The starting design is an antibody Fv directed at a bacterial cold shock domain-containing protein.

Target sequence: MATSTIRTRGVVKWYDPRKGYGFITRQGAPQVFLHYSKLKSDFVPDIKAGDEVEFLCEQTGKGPVAHNVKLIHH

Starting design: VH: QVQLVQSGAEVKKPGSSVKVSCKASGYIFTSARISWVRQAPGQGLEWIGGIFTNSGAANYNAKFQGRVTITVDKSTTTAYMELSSLRSEDTAVYFCARHRLDDDDGGADVWGQGTTVTVSS VL: DIQMTQSPSSLSASVGDRVTITCKASQSVFDFLAWYQQKPGKAPKFLIYADGYRGSGVPDRFSGSGSGTDFTLTISSLQPEDFATYFCQQFFLTFSTFGQGTKLEIK

All structures here are computed, and each substitution's effect is inferred from the modelled interface, not measured. Numbering runs sequentially along each chain, not by an antibody scheme, and binder residues are marked heavy or light.

Light Phe32 and Phe92 lie on a ring-rich patch formed by target Tyr21, Phe33 and His35, while light Leu93, Thr94 and Phe95 follow the loop around target Arg18 and Lys19. Heavy Phe52 rests against target Tyr36, and CDR-H3 runs alongside target Ser37 to Ser41. Each candidate is compared with the parent, the best design so far.

## Candidate 1

Q: Imagine the parent with only heavy D102G + light F95P changed. How would its affinity compare?

A: Predicted affinity is lower. Heavy Gly102 gives up hydrogen bonds to target Ser41 but adds backbone bonds to target Tyr36 and Ser37. Light Pro95 loses the ring's contact with target Arg18, and the pose shifts. Proline may also constrain CDR-L3, but the pair cannot separate the causes.

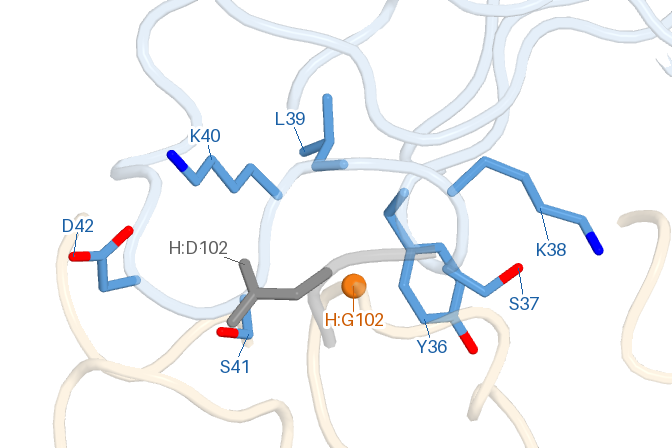
Heavy D102G beside target Tyr36 to Asp42, with the old side chain gray, the new orange and target residues blue. These views use one predicted model apiece and draw its polar contacts as dashes; the discussion ignores those that don't recur across predictions.

## Candidate 2

Q: Does heavy S55R + light F95Y reduce binding?

A: No, predicted binding holds, and the parent stays. In CDR-H2, heavy Arg55 keeps serine's contact with target Pro45 and adds a salt bridge to target Asp46. Light Tyr95 still meets target Arg18. Heavy Asp103 loses its backbone bond to target Ser37, perhaps offsetting the bridge.

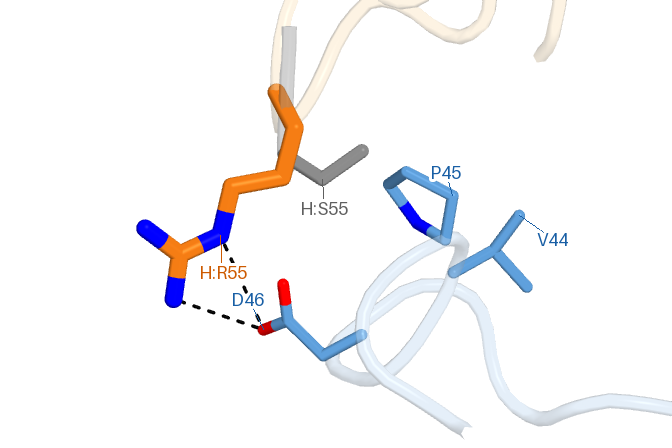
Heavy S55R with target Val44, Pro45 and Asp46.

## Candidate 3

Q: Should we expect heavy A32K to boost binding?

A: No, expect a steep decline. This CDR-H1 alanine only grazes target Ser41, yet lysine leaves the complex without a reliable arrangement. The contacts do not explain this, though a long, charged side chain may not fit where a methyl group sits.

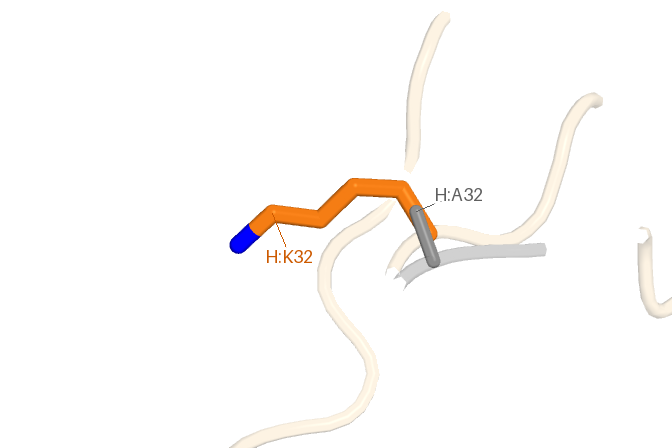
Heavy A32K, with no target residue near enough to draw.

## Candidate 4

Q: Is light F91L + F92N a stronger or weaker binder than the parent?

A: Weaker, by prediction. Light Phe92 spans target Tyr21, Phe33 and His35, whereas asparagine touches target Lys19 instead. Light Leu91 keeps its backbone bond to target Tyr36 but loses that to target His35. Light Phe30 moves onto the vacated patch, apparently without making up for the missing ring.

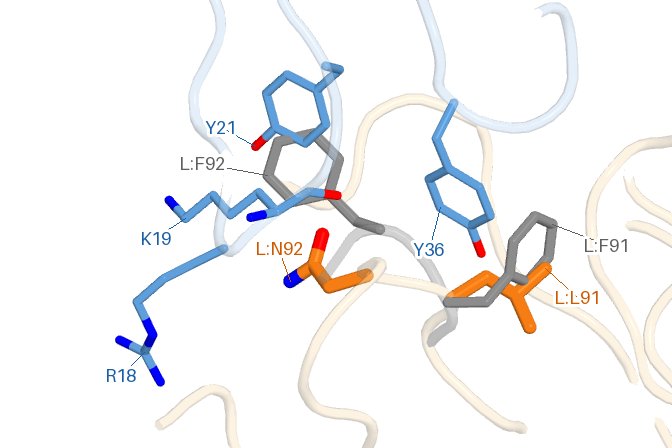
Light F91L + F92N with target Arg18, Lys19, Tyr21 and Tyr36, the old binder laid onto the new pose.

## Candidate 5

Q: Does heavy D102G + D103S raise, lower or preserve binding?

A: It lowers predicted binding. Both CDR-H3 positions retain backbone hydrogen bonds, but the aspartates' contacts with target Lys40, Ser41, His67 and Asn68 disappear, and the binder shifts. Removing both carboxylates may leave the loop poorly anchored.

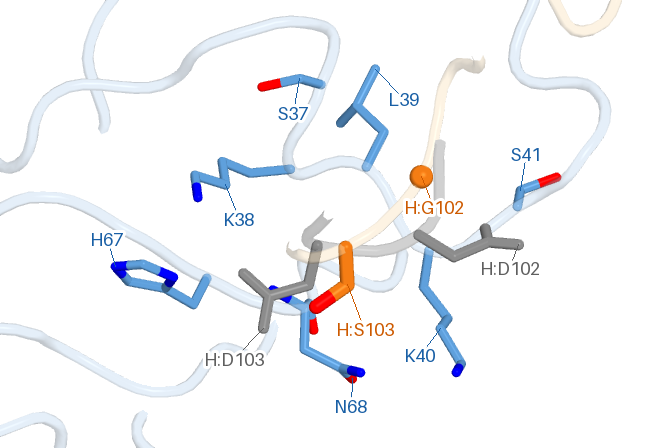
Heavy D102G + D103S with target Ser37 to Ser41, His67 and Asn68.

## Candidate 6

Q: How does heavy F52M + light F91S affect the thermodynamic favourability of binding?

A: Computed favourability goes down. Heavy Met52 touches target Pro45 instead of target Tyr36, and light Phe95 leaves target Arg18. Light Ser91 preserves the backbone bonds to target His35 and Tyr36, so the lost heavy-chain ring is a plausible, though unisolated, cause.

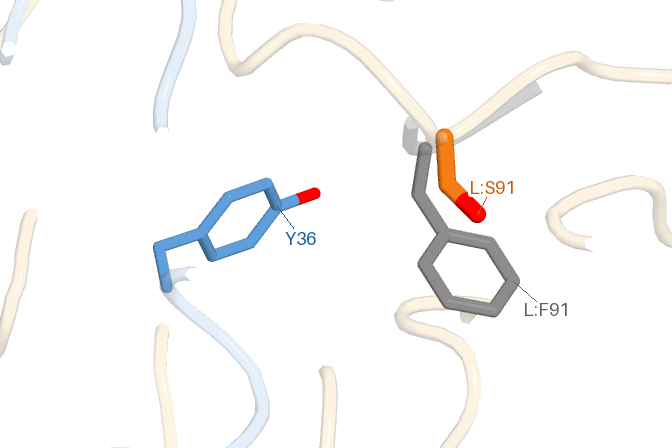
Light F91S beside target Tyr36.

## Candidate 7

Q: Suppose only heavy R33E changes. How would affinity compare with the parent's?

A: Predicted affinity is far lower. Heavy Arg33, in CDR-H1, merely brushes target Tyr36, but the glutamate variant has no dependable pose. So slight a contact cannot explain this; reversing the charge may disturb the neighbouring loops, including the acidic CDR-H3.

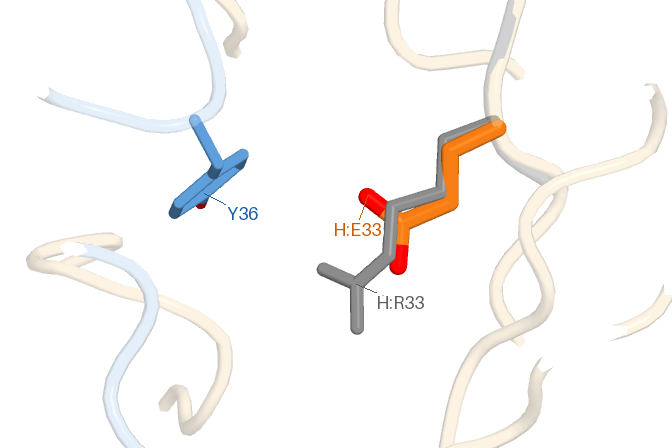
Heavy R33E near target Tyr36, the variant laid onto the earlier design's pose.

## Candidate 8

Q: Does heavy D103T + light F91T reduce binding?

A: No, predicted binding increases, and this becomes the parent. Heavy Thr103 trades contacts with target His67 and Asn68 for a backbone bond to target Lys38. Heavy Asp104 gains a salt bridge to that lysine, and heavy Asp102 gains bonds to target Ser37 and Asn68. Light Thr91 keeps only the backbone bond to target Tyr36. The rearranged polar network may help, but either substitution could be responsible.

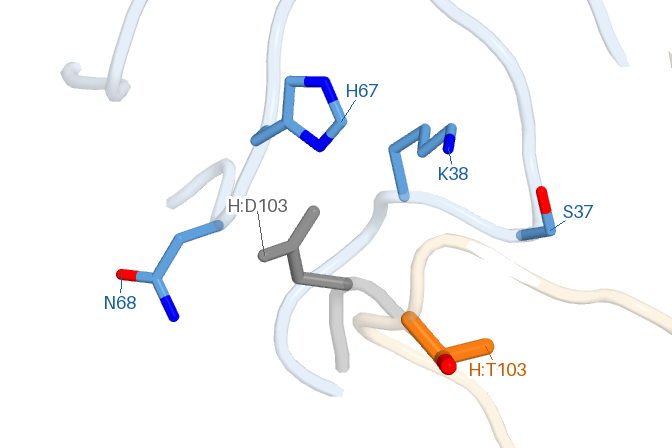
Heavy D103T with target Ser37, Lys38, His67 and Asn68.

## Candidate 9

Q: Should we expect a boost from heavy D102G + light T91Y?

A: No, expect a large decline. Glycine removes heavy Asp102's salt bridge to target Lys40 and bonds to target Ser37 and Asn68, leaving a backbone link to target Leu39. Light Tyr91 exchanges its bond to target Tyr36 for one to target His35 and presses against that histidine. Its bulk may unsettle the fit just as CDR-H3 loses support.

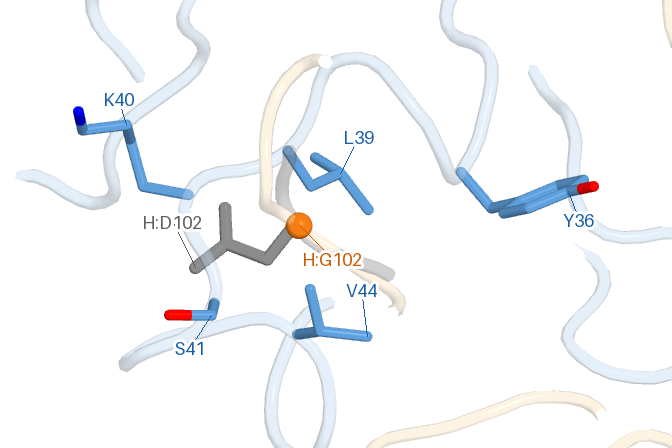
Heavy D102G with target Tyr36, Leu39, Lys40, Ser41 and Val44, the old binder laid onto the new pose.

## Candidate 10

Q: Is heavy D102E + light F92L stronger or weaker than the parent?

A: It is modelled as weaker. The longer heavy Glu102 still touches target Lys40 but loses the salt bridge and the bonds to target Leu39 and Asn68. Light Leu92 stays against target Tyr21 but no longer covers target Phe33 and His35. Conserving charge and hydrophobicity seems insufficient when shape changes.

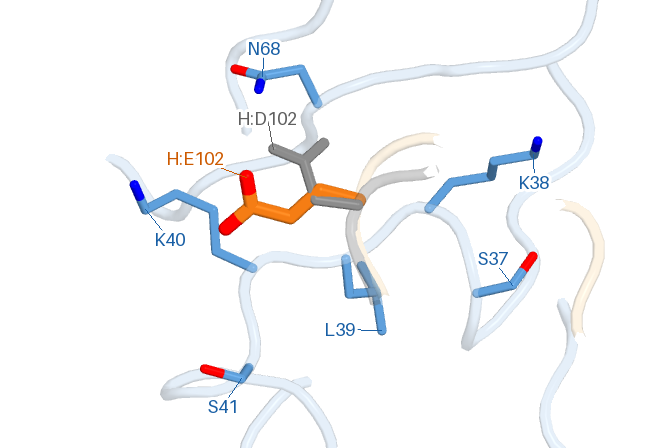
Heavy D102E with target Ser37 to Ser41 and Asn68.

## Candidate 11

Q: Will light F32N + T94Q raise, lower or preserve binding?

A: It sharply lowers predicted binding, and no trustworthy pose emerges. In the parent, light Phe32 of CDR-L1 covers target Phe33 and His35, while light Thr94 bonds to the backbone of target Arg18 and Lys19 and touches target Tyr36. Losing either the ring or threonine's compact fit could be costly.

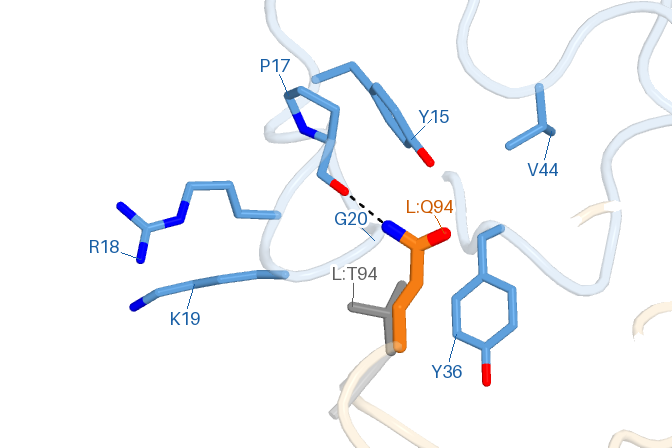
Light T94Q with target residues including Arg18, Lys19 and Tyr36.

## Candidate 12

Q: What does heavy N59G + light F30Y do to the favourability of binding?

A: It is predicted to fall. Heavy Gly59 loses asparagine's faint contact with target Pro17 and Arg18, while light Tyr30 meets target Lys62 as phenylalanine does. Heavy Thr103 loses its bond to target Lys38, but contacts form elsewhere, leaving no clear explanation.

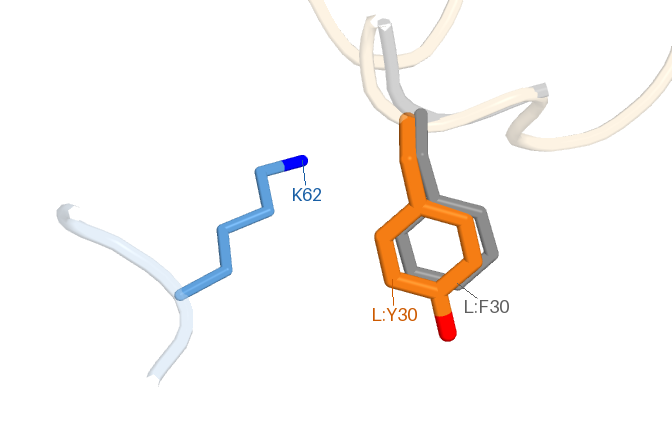
Light F30Y beside target Lys62.

## Candidate 13

Q: Picture the parent with heavy D102G + T103D. How would its affinity compare?

A: Predicted affinity is higher, and both substitutions carry forward. Heavy Gly102 bonds backbone to backbone with target Ser37, Leu39 and Asn68, and the restored heavy Asp103 reaches target His67, although the salt bridges to target Lys38 and Lys40 disappear. Glycine's flexibility may let the loop settle closely. The earlier glycine candidates carry different accompanying residues, so any benefit probably depends on context.

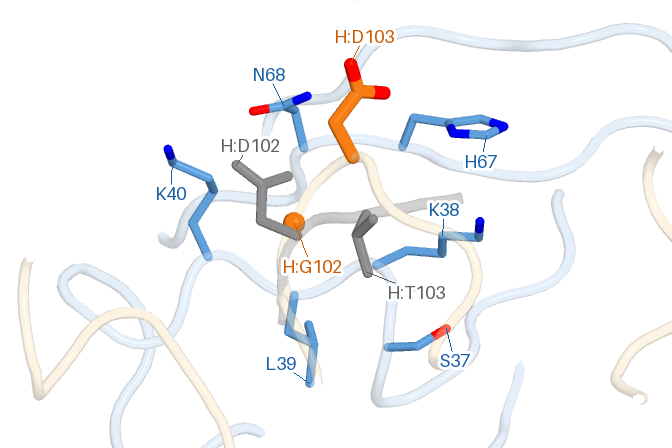
Heavy D102G + T103D with target Ser37 to Lys40, His67 and Asn68.

## Candidate 14

Q: Does light F30L reduce binding?

A: No, it increases modelled binding and gives a new parent. This CDR-L1 position switches from target Lys62 to target Phe33, and light Phe32 adds contact with target Lys38. Leucine seems to suit the hydrophobic patch well enough to outweigh heavy Asp103's lost bond to target His67.

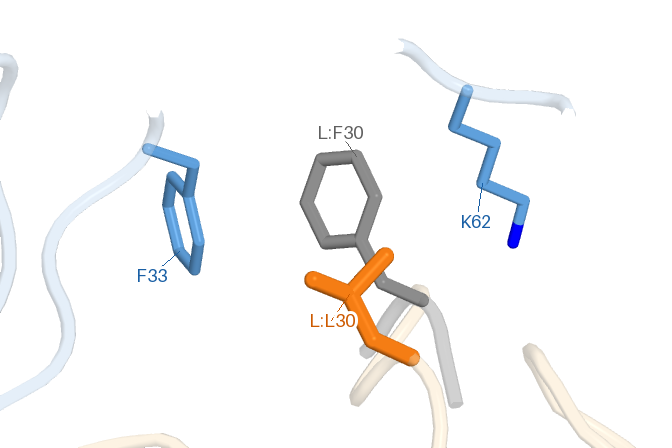
Light F30L with target Phe33 and Lys62.

## Candidate 15

Q: Should we expect light F32N alone to boost binding?

A: No, expect a large drop. Light Phe32 lies against target Phe33, His35 and Lys38, whereas asparagine scarcely reaches target His35 and Ser37. New heavy-chain hydrogen bonds do not compensate, suggesting that this patch needs broad nonpolar cover. This substitution could also account for candidate 11.

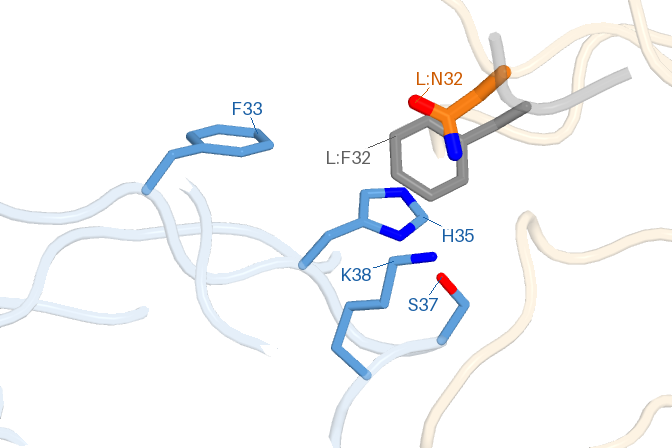
Light F32N with target Phe33, His35, Ser37 and Lys38.

## What this target wants

Candidate 14 ranks best, far above the start, with a confidently predicted interface. Its net substitutions are heavy D102G + light F30L + light F91T.

Final design: VH: QVQLVQSGAEVKKPGSSVKVSCKASGYIFTSARISWVRQAPGQGLEWIGGIFTNSGAANYNAKFQGRVTITVDKSTTTAYMELSSLRSEDTAVYFCARHRLGDDDGGADVWGQGTTVTVSS VL: DIQMTQSPSSLSASVGDRVTITCKASQSVLDFLAWYQQKPGKAPKFLIYADGYRGSGVPDRFSGSGSGTDFTLTISSLQPEDFATYFCQQTFLTFSTFGQGTKLEIK

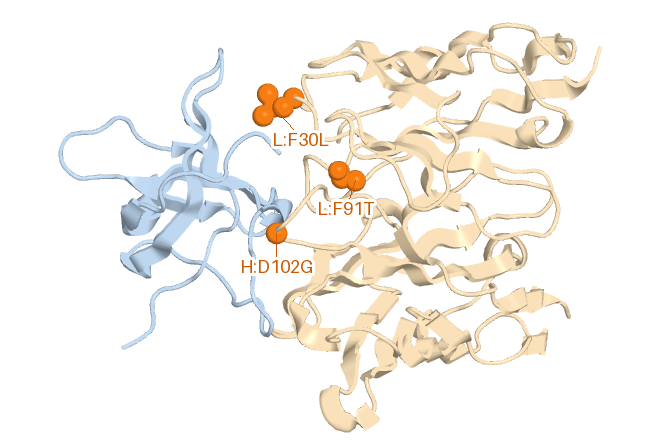
The final complex, target pale blue and binder pale orange, with side chains that differ from the start as orange spheres.

The predictions favour hydrophobic cover over target Tyr21, Phe33 and His35: phenylalanine at light 32 and 92, and leucine at light 30. Single substitutions support the choices at light 30 and 32, while the evidence at light 92 comes from pairs. Around target Tyr36 and Arg18, they favour keeping heavy Phe52, compact threonines at light 91 and 94, and an aromatic ring at light 95, though none is tested alone.

Along target Ser37 to Leu39, they favour backbone pairing through heavy Gly102, in the company of heavy Asp103 and light Thr91. Extra salt bridges do not reliably improve a candidate.

The clearest things to avoid are lysine at heavy 32, glutamate at heavy 33 and asparagine at light 32. Heavy Ala32 and Arg33 hardly touch the target in the starting design, yet the predictions strongly favour each over the replacement tried.